Scientist: The target is a MORN motif-containing protein from an Acidobacteriota bacterium, possibly one domain of it. The binder is a nanobody of 113 residues, and both chains are numbered sequentially.
Target sequence: MAVLTEEMIINNQYTGDGEYTWVTGKKYEGPWVNGLQDGEGKETEPEGHVYEGGFVEGERIGSYKKTFVNGVICEAVINEVGAAPINCVYSNIPENLQHLFNADGTLK
Starting binder sequence: DVQLQASGGGSVQAGGSLRLSCVASQNLDYRYQLGWYRQVPGSQRERVALIWGDNTDYAGSVEGRFTISRDNAKNSIYLQMNNLKPEDSAVYYCRAKYENSYWGQGTQVTVSS

Co-folded model of the target and the binder:
């Protein structure tokens, strides 16, 4: 996978697969269209949380799996820009937090 | 965080003009792609116009009628909308994108035939 530069993304509006790391340490790996994340990608947040799922014109949209640094996994859907996730199902929940969840992984 | 405030929407008859403004809470340097998007109920936001560095890009449906511009001294971006058509009716959102995406709250444009 190509390692992209700021010039490729900002000035040249890169289209293709590639990875880029912003100054905060946030990293994206996956498809780009016109310098924006677009398609099924992997985004690592500066804190270490990992989002794997859909992007449309640089926005998280669609089905996704988010892995938190403590190992908890959330699978959910974002239907439009700015919307809260829906259909949230959590897994890999540590014992000290299991009392907050139903057996099917949804929040109580 | 960058806060964006969009304004300038309203009701006009077909063929009319409006100028949208978007003010940022801080200076947005060359790394930001700035733009206007629009959305009708039940649809996804669609790109209308972009500005980055010395470049602009327009959706085909608005090219030749709309002009995006920026005024760095006022932390502002503008959309001049000429020869408006009923199909231009939508909520218009400004956006600033580099690492994160920041959106204005939207301003309604209604074009009657």
């Amino acid at each position: 996978m190509a390692v992209l530069t700021e010039e490729m993304i900002i000035n040249n509006q890169y289209t293709g697969d590639g990875e880029y790391t912003w100054v905060t340490g946030k990293k994206y790996e996956g498809p780009w269209v016109n310098g924006l994340q677009d398609g099924e990608g992997k985004e690592t947040e500066p804190e270490g949380h990992v989002y794997e799922g859909g992007f449309v014109e640089g926005e998280r949209i669609g089905s996704y799996k988010k892995t938190f640094v403590n190992g908890v996994i959330c699978e959910a859907v974002i239907n439009e820009v700015g919307a809260a996730p829906i259909n949230c199902v959590y897994s890999n929940i540590p014992e000290n937090l299991q009392h907050l969840f139903n057996a099917d992984g949804t929040l109580k | 965080d960058v806060q964006l405030q969009a304004s300038g929407g309203g009701s006009v008859q077909a063929g009319g003009s409006l100028r949208l403004s978007c003010v940022a809470s801080q200076n947005l340097d060359y790394r930001y792609q700035l733009g206007w998007y629009r959305q009708v109920p039940g649809s996804q936001r669609e790109r209308v116009a972009l500005i980055w560095g010395d470049n602009t890009d327009y959706a085909g449906s608005v090219e030749g009628r709309f002009t995006i511009s920026r005024d760095n001294a006022k932390n502002s971006i503008y959309l001049q909308m000429n020869n408006l058509k009923p199909e231009d009716s939508a909520v218009y959102y400004c956006r600033a994108k580099y690492e994160n995406s920041y959106w204005g709250q939207g301003t309604q444009v209604t074009v009657s035939s």
How does the starting design sit?

Colleague: Structures and binding effects alike are computed here, taken from a structure prediction model's own scoring of the interface, and nothing is measured. In the model, CDR3 does much of the work. Binder E99 lies against the target's W22, T24 and K26, N100 hydrogen-bonds to K26, and K97 covers L36 and G58. R95 and S101 reach the target's E59, while framework R47 pairs with its E57. CDR1 and CDR2 cover the target's helical E6 and I10 and the nearby Q13.

Scientist: Start with a mutant carrying R31L, R95K, Y98D and S101P. On the target, R31 lies against E6 and I10, and Y98 bonds to E6 and covers I10 and W22. R95 holds E59 and the backbone of E57, and S101 bonds to E59. Would the four together tighten or loosen the grip on the target?

Colleague: Loosen it, by a wide margin, is the prediction, so the starting design remains the best so far. The model finds no trustworthy placement for any of the new side chains. One likely problem is D98, which would put a negative charge where tyrosine met the target's E6, but nothing separates the four effects.

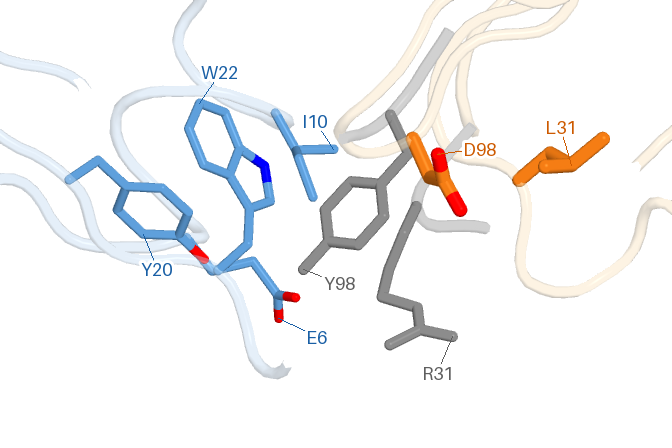
Y98D and R31L, with the old side chains gray, the new ones orange, and the target's E6, I10, Y20 and W22 blue. Each close-up shows one of several predicted models, with close polar atoms joined by dashes; the text counts only contacts that most of the models share.

Scientist: Before I put R95H alone on the order sheet, tell me: does it hurt binding to the target? R95 makes a salt bridge with the target's E59 and a hydrogen bond to the backbone of E57.

Colleague: Yes, binding is predicted to suffer badly, and R95 stays. H95 has no reliable position in the model, so there are no new contacts to read. Histidine is smaller and carries less positive charge than arginine, which may weaken the hold on the two glutamates.

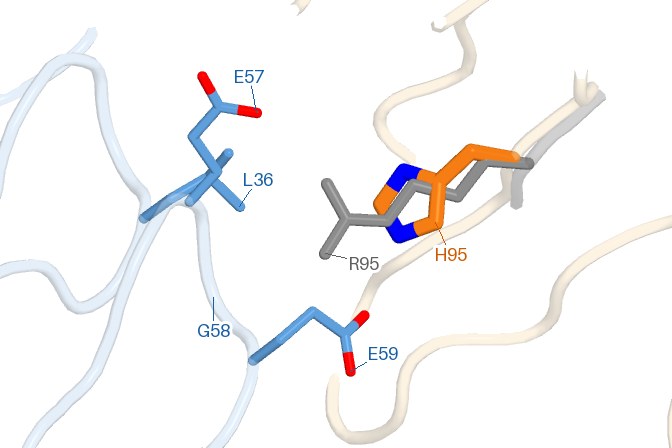
R95H beside the target's L36, E57, G58 and E59.

Scientist: Claim: the S101V variant is a better binder than the best design so far. Agree or disagree? S101 hydrogen-bonds to the target's E59.

Colleague: Disagree; it is predicted to bind far worse, and S101 is kept. V101 still lies against E59, but without the hydrogen bond, and binder Q33 also loses its bond to the target's Q13. Valine's side chain is nonpolar and can't replace serine's hydrogen bond to a charged partner, which probably accounts for part of the drop.

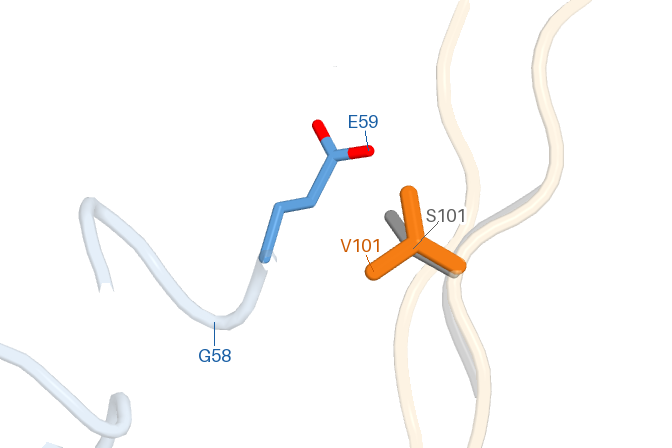
S101V beside the target's G58 and E59.

Scientist: Characterise the effect of W52R on binding to the target. W52, in CDR2, rests on Q13 and bonds to the backbone of I10.

Colleague: Favourable: binding is predicted to improve, and W52R becomes part of the best design so far. Oddly, R52 itself makes only slight contact, with the target's Q13 and N34. The gains are elsewhere: binder Y30 now covers I10, Q33 covers L36, and Q39 bonds to E80. Q33 loses its bond to Q13, and W103 its bond to E59. Perhaps losing the bulky tryptophan lets neighbouring residues settle closer.

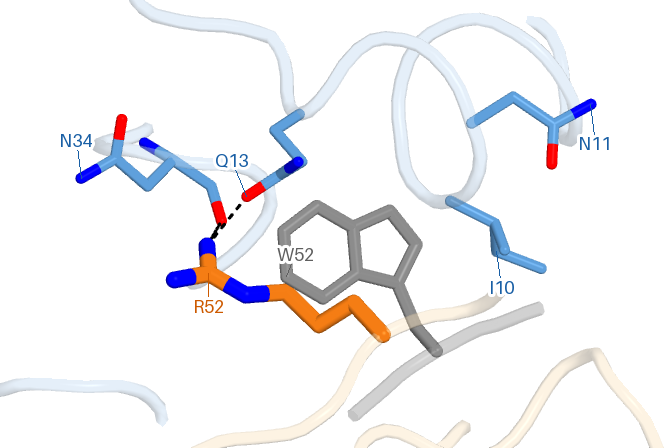
W52R beside the target's I10, N11, Q13 and N34.

Scientist: On that new background, would D57N with R95H tighten or loosen the grip on the target? D57 has no steady contact, and R95 still holds E59 and the backbone of E57.

Colleague: Loosen it, the model predicts, so neither substitution is kept. H95 does bond to the target's E59, and N57 touches nothing steadily. R52 and N55 gain contacts with G35 and Q13, and W103 with G82. Against that, Y37 loses E57, R45 loses V81 and K97 loses L36. The missing arginine salt bridge may be a cost that the gains don't cover, though the pair can't be split.

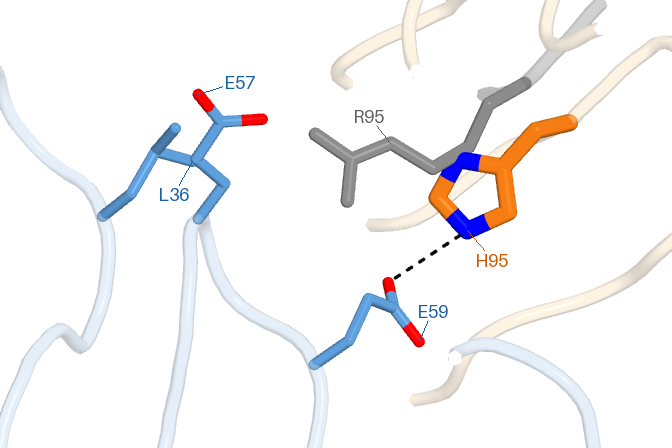
R95H beside the target's L36, E57 and E59.

Scientist: Before I put G53N plus R95H on the order sheet, tell me: does it hurt binding to the target? G53 has no steady contact, and R95 is as before.

Colleague: Yes, binding is expected to suffer, and heavily; the best design so far is unchanged. N53 gains a hydrogen bond to the target's N11, and H95 again bonds to E59. Meanwhile Y37 loses its bond to E57, R45 leaves V81, and R47 packs less against E57. One new polar contact seems not to make up for weaker holds around E57, although the contacts don't show why the drop is so large.

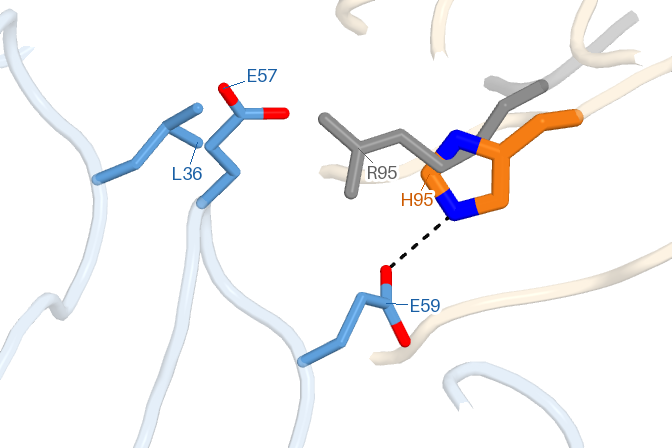
R95H, from the mutant that also carries G53N, beside the target's L36, E57 and E59.

Scientist: Claim: the Q33A, E99D variant is a better binder than the best design so far. Agree or disagree? Q33 covers the target's L36. E99 lies on W22, T24 and K26, with hydrogen bonds to T24 and, through its own backbone, to K26.

Colleague: Disagree; it's predicted to be about equal, so it isn't carried forward. D99 repeats every contact E99 made, which fits two side chains with the same charge and similar shape. A33 touches nothing steadily. R52 and N55 gain bonds to the target's G35 and N11 while Y98 loses E6 and I10, so gains and losses may cancel.

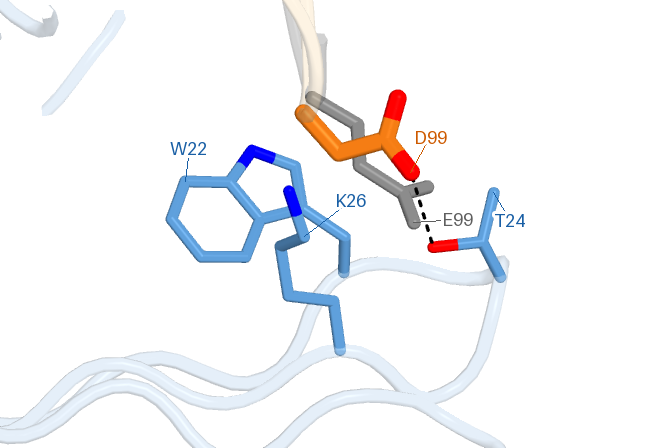
E99D beside the target's W22, T24 and K26.

Scientist: Characterise the effect of Y30F, R52N, K97R and Y98F together on binding to the target. Y30 and Y98 both bond to E6 and cover I10; Y98 also reaches Y20 and W22. R52 brushes Q13 and N34, and K97 covers L36 and G58.

Colleague: Unfavourable: binding is predicted to fall a long way, and all four are dropped. F30 only grazes the target's I10, F98 keeps its packing but no side-chain bond to E6, and N52 lies on I10. R97 bonds to Q37 and G58 but sits near K26, another positive charge. Losing two tyrosine hydroxyls that met E6 is a plausible cost, though four changes came at once.

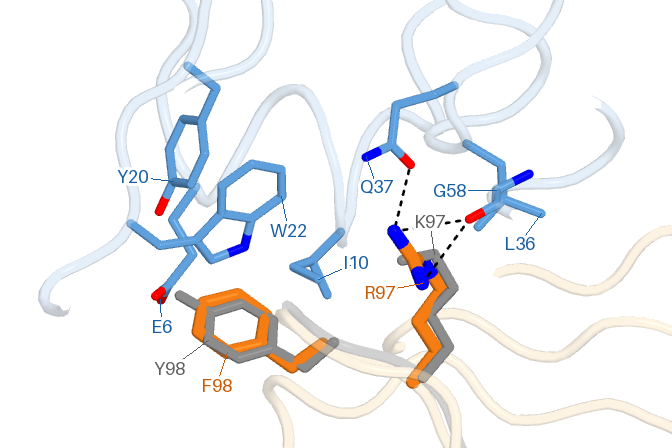
Y98F and K97R beside the target's E6, I10, Y20, W22, L36, Q37 and G58.

Scientist: Would Q33A with R95H tighten or loosen the grip on the target? Q33 covers L36; R95 holds E59 and the backbone of E57.

Colleague: Tighten it, by prediction, and both substitutions join the best design so far. H95 bonds to the target's E59 and lies against it, while A33 only just meets L36. R52 now bonds to the backbone of G35, N55 covers Q13 and W103 covers G82, at the price of Y37's bond to E57 and R45's contact with V81. Histidine did poorly in its other settings, so its surroundings seem to matter; the smaller alanine may help, but neither change was tested alone on this background.

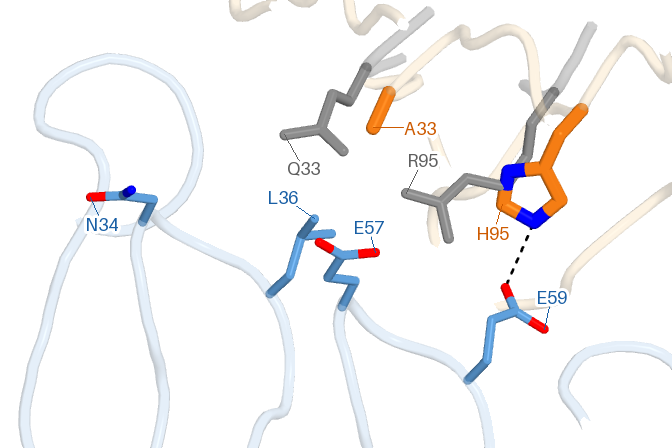
R95H and Q33A beside the target's N34, L36, E57 and E59.

Scientist: Before I put R52S plus Y98F on the order sheet, tell me: does it hurt binding to the target? R52 now covers I10 and bonds to the backbone of G35; Y98 bonds to E6 and Y20 and covers I10 and W22.

Colleague: Yes, binding is predicted to suffer, so R52 and Y98 stay. S52 scarcely reaches the target's Q13, and F98 keeps the packing but loses both hydrogen bonds. H95 also stops packing on E59. Serine is too short to replace arginine's reach, a likely part of the loss.

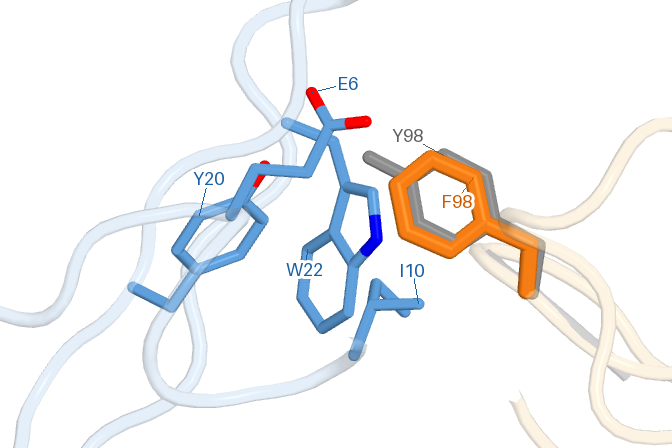
Y98F beside the target's E6, I10, Y20 and W22.

Scientist: Claim: the Y30F, N55D variant is a better binder than the best design so far. Agree or disagree? Y30 bonds to E6 and covers I10; N55 bonds to Q13 and lies against it.

Colleague: Disagree; it's predicted to bind worse, and neither change is kept. D55 holds Q13 just as N55 did. F30 still covers the target's I10 but can't hydrogen-bond to E6, and Y98 loses Y20. The missing hydroxyl at position 30 is the visible difference, though D55's added charge can't be ruled out.

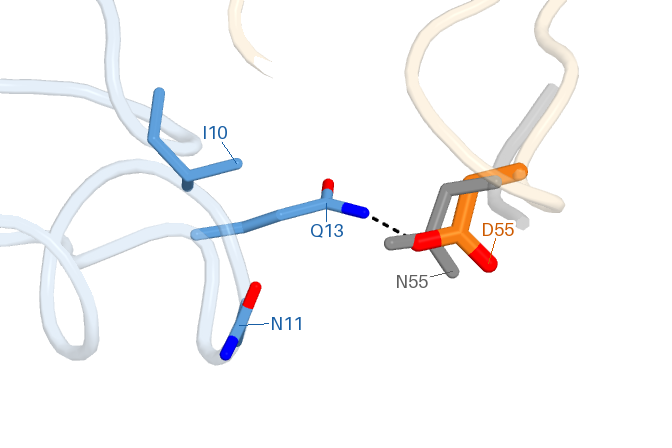
N55D beside the target's I10, N11 and Q13.

Scientist: Characterise the effect of G53N with N100D on binding to the target. G53 has no steady contact; N100 hydrogen-bonds to K26.

Colleague: Neutral: binding is predicted to be essentially unaltered, and the best design so far stands. N53 bonds to the target's N11, and D100 forms a salt bridge with K26. Opposite charges suit each other there, but asparagine already held K26, so the exchange may add little.

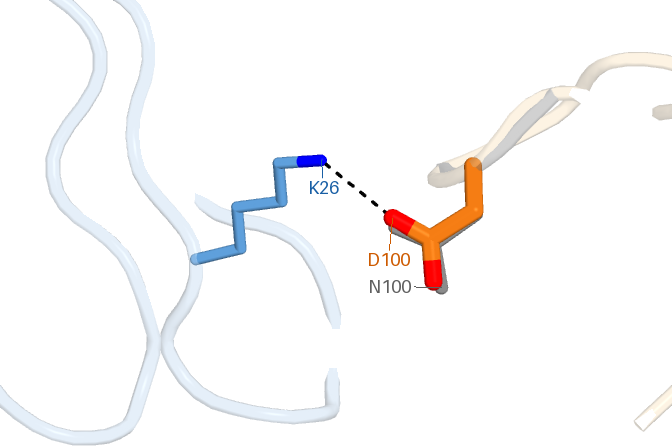
N100D, from the mutant that also carries G53N, beside the target's K26.

Scientist: Would Y30H, R52I, K97T and E99Y tighten or loosen the grip on the target? Y30 holds E6 and I10, R52 holds I10 and G35, K97 covers G58, and E99 holds W22, T24 and K26.

Colleague: Loosen it, severely, according to the model, so all four are discarded. The binder moves to a different place: H30 lies near the target's E47, H49 and V69, I52 near Y90 and F101, and T97 and Y99 hardly touch anything. Removing charged or polar partners at several anchor points probably undermines the original placement, but no single culprit can be named.

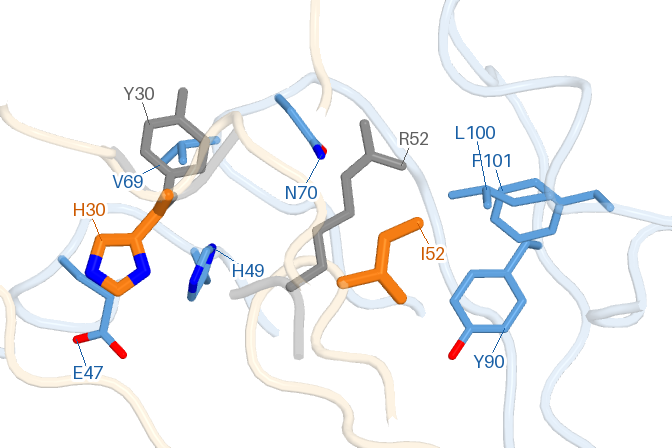
R52I and Y30H in the shifted pose, near the target's E47, H49, V69, N70, Y90, L100 and F101.

Scientist: Before I put N100D alone on the order sheet, tell me: does it hurt binding to the target? N100 bonds to K26.

Colleague: No, it's predicted to be essentially neutral, and N100 remains for now. D100 makes a salt bridge with the target's K26, while H95 loses its packing on E59 and Y98 its packing on I10. The better charge match may be offset by those losses.

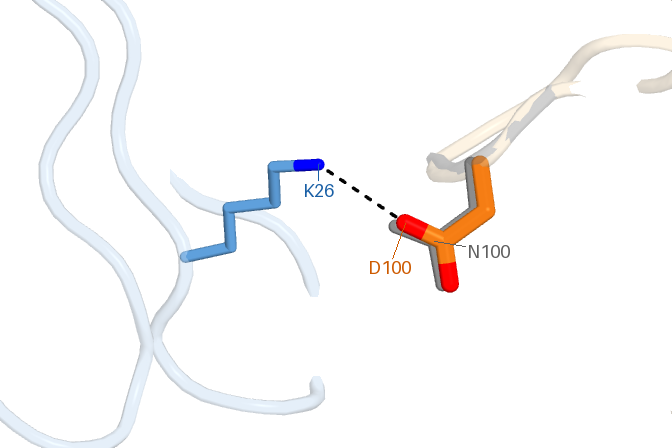
N100D, tested alone, beside the target's K26.

Scientist: Claim: the R52W variant is a better binder than the best design so far. Agree or disagree? R52 covers I10 and bonds to the backbone of G35.

Colleague: Disagree; it's predicted to bind far worse, and R52 stays. W52 covers more of the target, namely I9, I10, G35 and L36, yet Y98 loses E6, I10 and Y20. The bulky ring may gain its own contacts at its neighbours' expense.

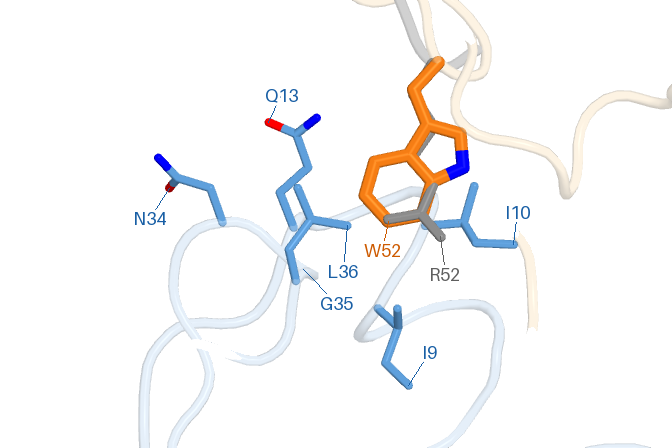
R52W beside the target's I9, I10, Q13, N34, G35 and L36.

Scientist: Characterise the effect of Y32W, G53N, E99D and N100D together on binding to the target. Y32 and G53 have no steady contact, E99 holds W22, T24 and K26, and N100 bonds to K26.

Colleague: Favourable: binding is predicted to improve, and all four are carried forward. N53 covers the target's I10 and bonds to N11, D99 repeats E99's contacts, and D100 pairs with K26 despite sitting near E45, a like charge. Y98 gives up E6, I10 and Y20 but gains a backbone bond to W22. G53N with N100D looked neutral, so the gain appears to need Y32W, E99D or both. W32 touches nothing steadily, so the contacts don't explain it.

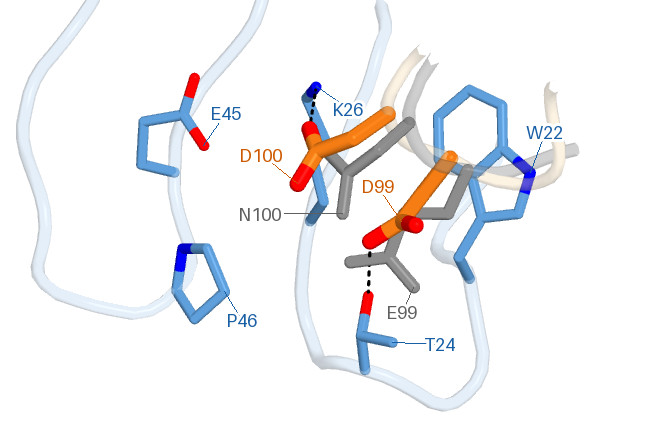
E99D and N100D beside the target's W22, T24, K26, E45 and P46.

Scientist: Which design is the best overall?

Colleague: That last mutant, predicted to bind far better than the starting design. It carries Y32W, Q33A, W52R, G53N, R95H, E99D and N100D.
Final binder sequence: DVQLQASGGGSVQAGGSLRLSCVASQNLDYRWALGWYRQVPGSQRERVALIRNDNTDYAGSVEGRFTISRDNAKNSIYLQMNNLKPEDSAVYYCHAKYDDSYWGQGTQVTVSS

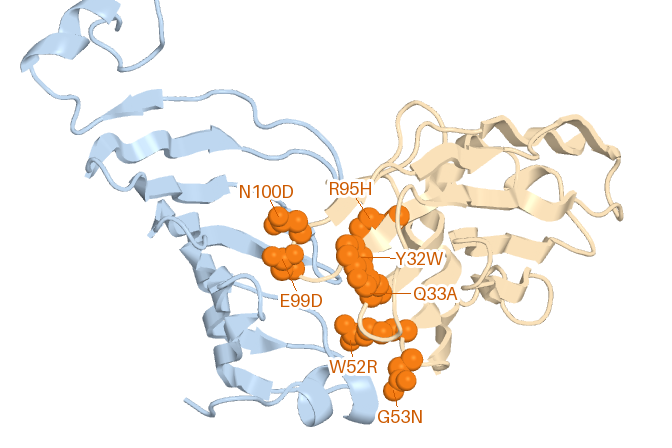
The whole final complex, with the target pale blue, the binder pale orange, and the side chains that differ from the start as orange spheres.

Scientist: So what does this target want from a binder?

Colleague: The predictions favor matching its charges. Near the target's E57 and E59, they favor R47's positive charge and a small hydrogen-bonding residue at 101; valine there fails on its own. Position 95 depends on context: histidine gains only alongside A33.

Around K26, an acid at 99 suits the site, and 100 accepts asparagine or aspartate about equally. K97 is best left alone, though its replacements came only in groups.

Position 52 gives the clearest lesson: arginine beats tryptophan in both direct swaps, even when tryptophan touches more. Asparagine, serine and isoleucine there appear only in losing groups. At 30, tyrosine can both bond to E6 and cover I10, and mutants without it do worse, always with other changes present. Tyrosine at 98 is also the safer choice, but its bond to E6 isn't essential, since the final design lacks it.

What to avoid, then, is bulk at 52, a nonpolar residue at 101, and trusting a larger contact area by itself.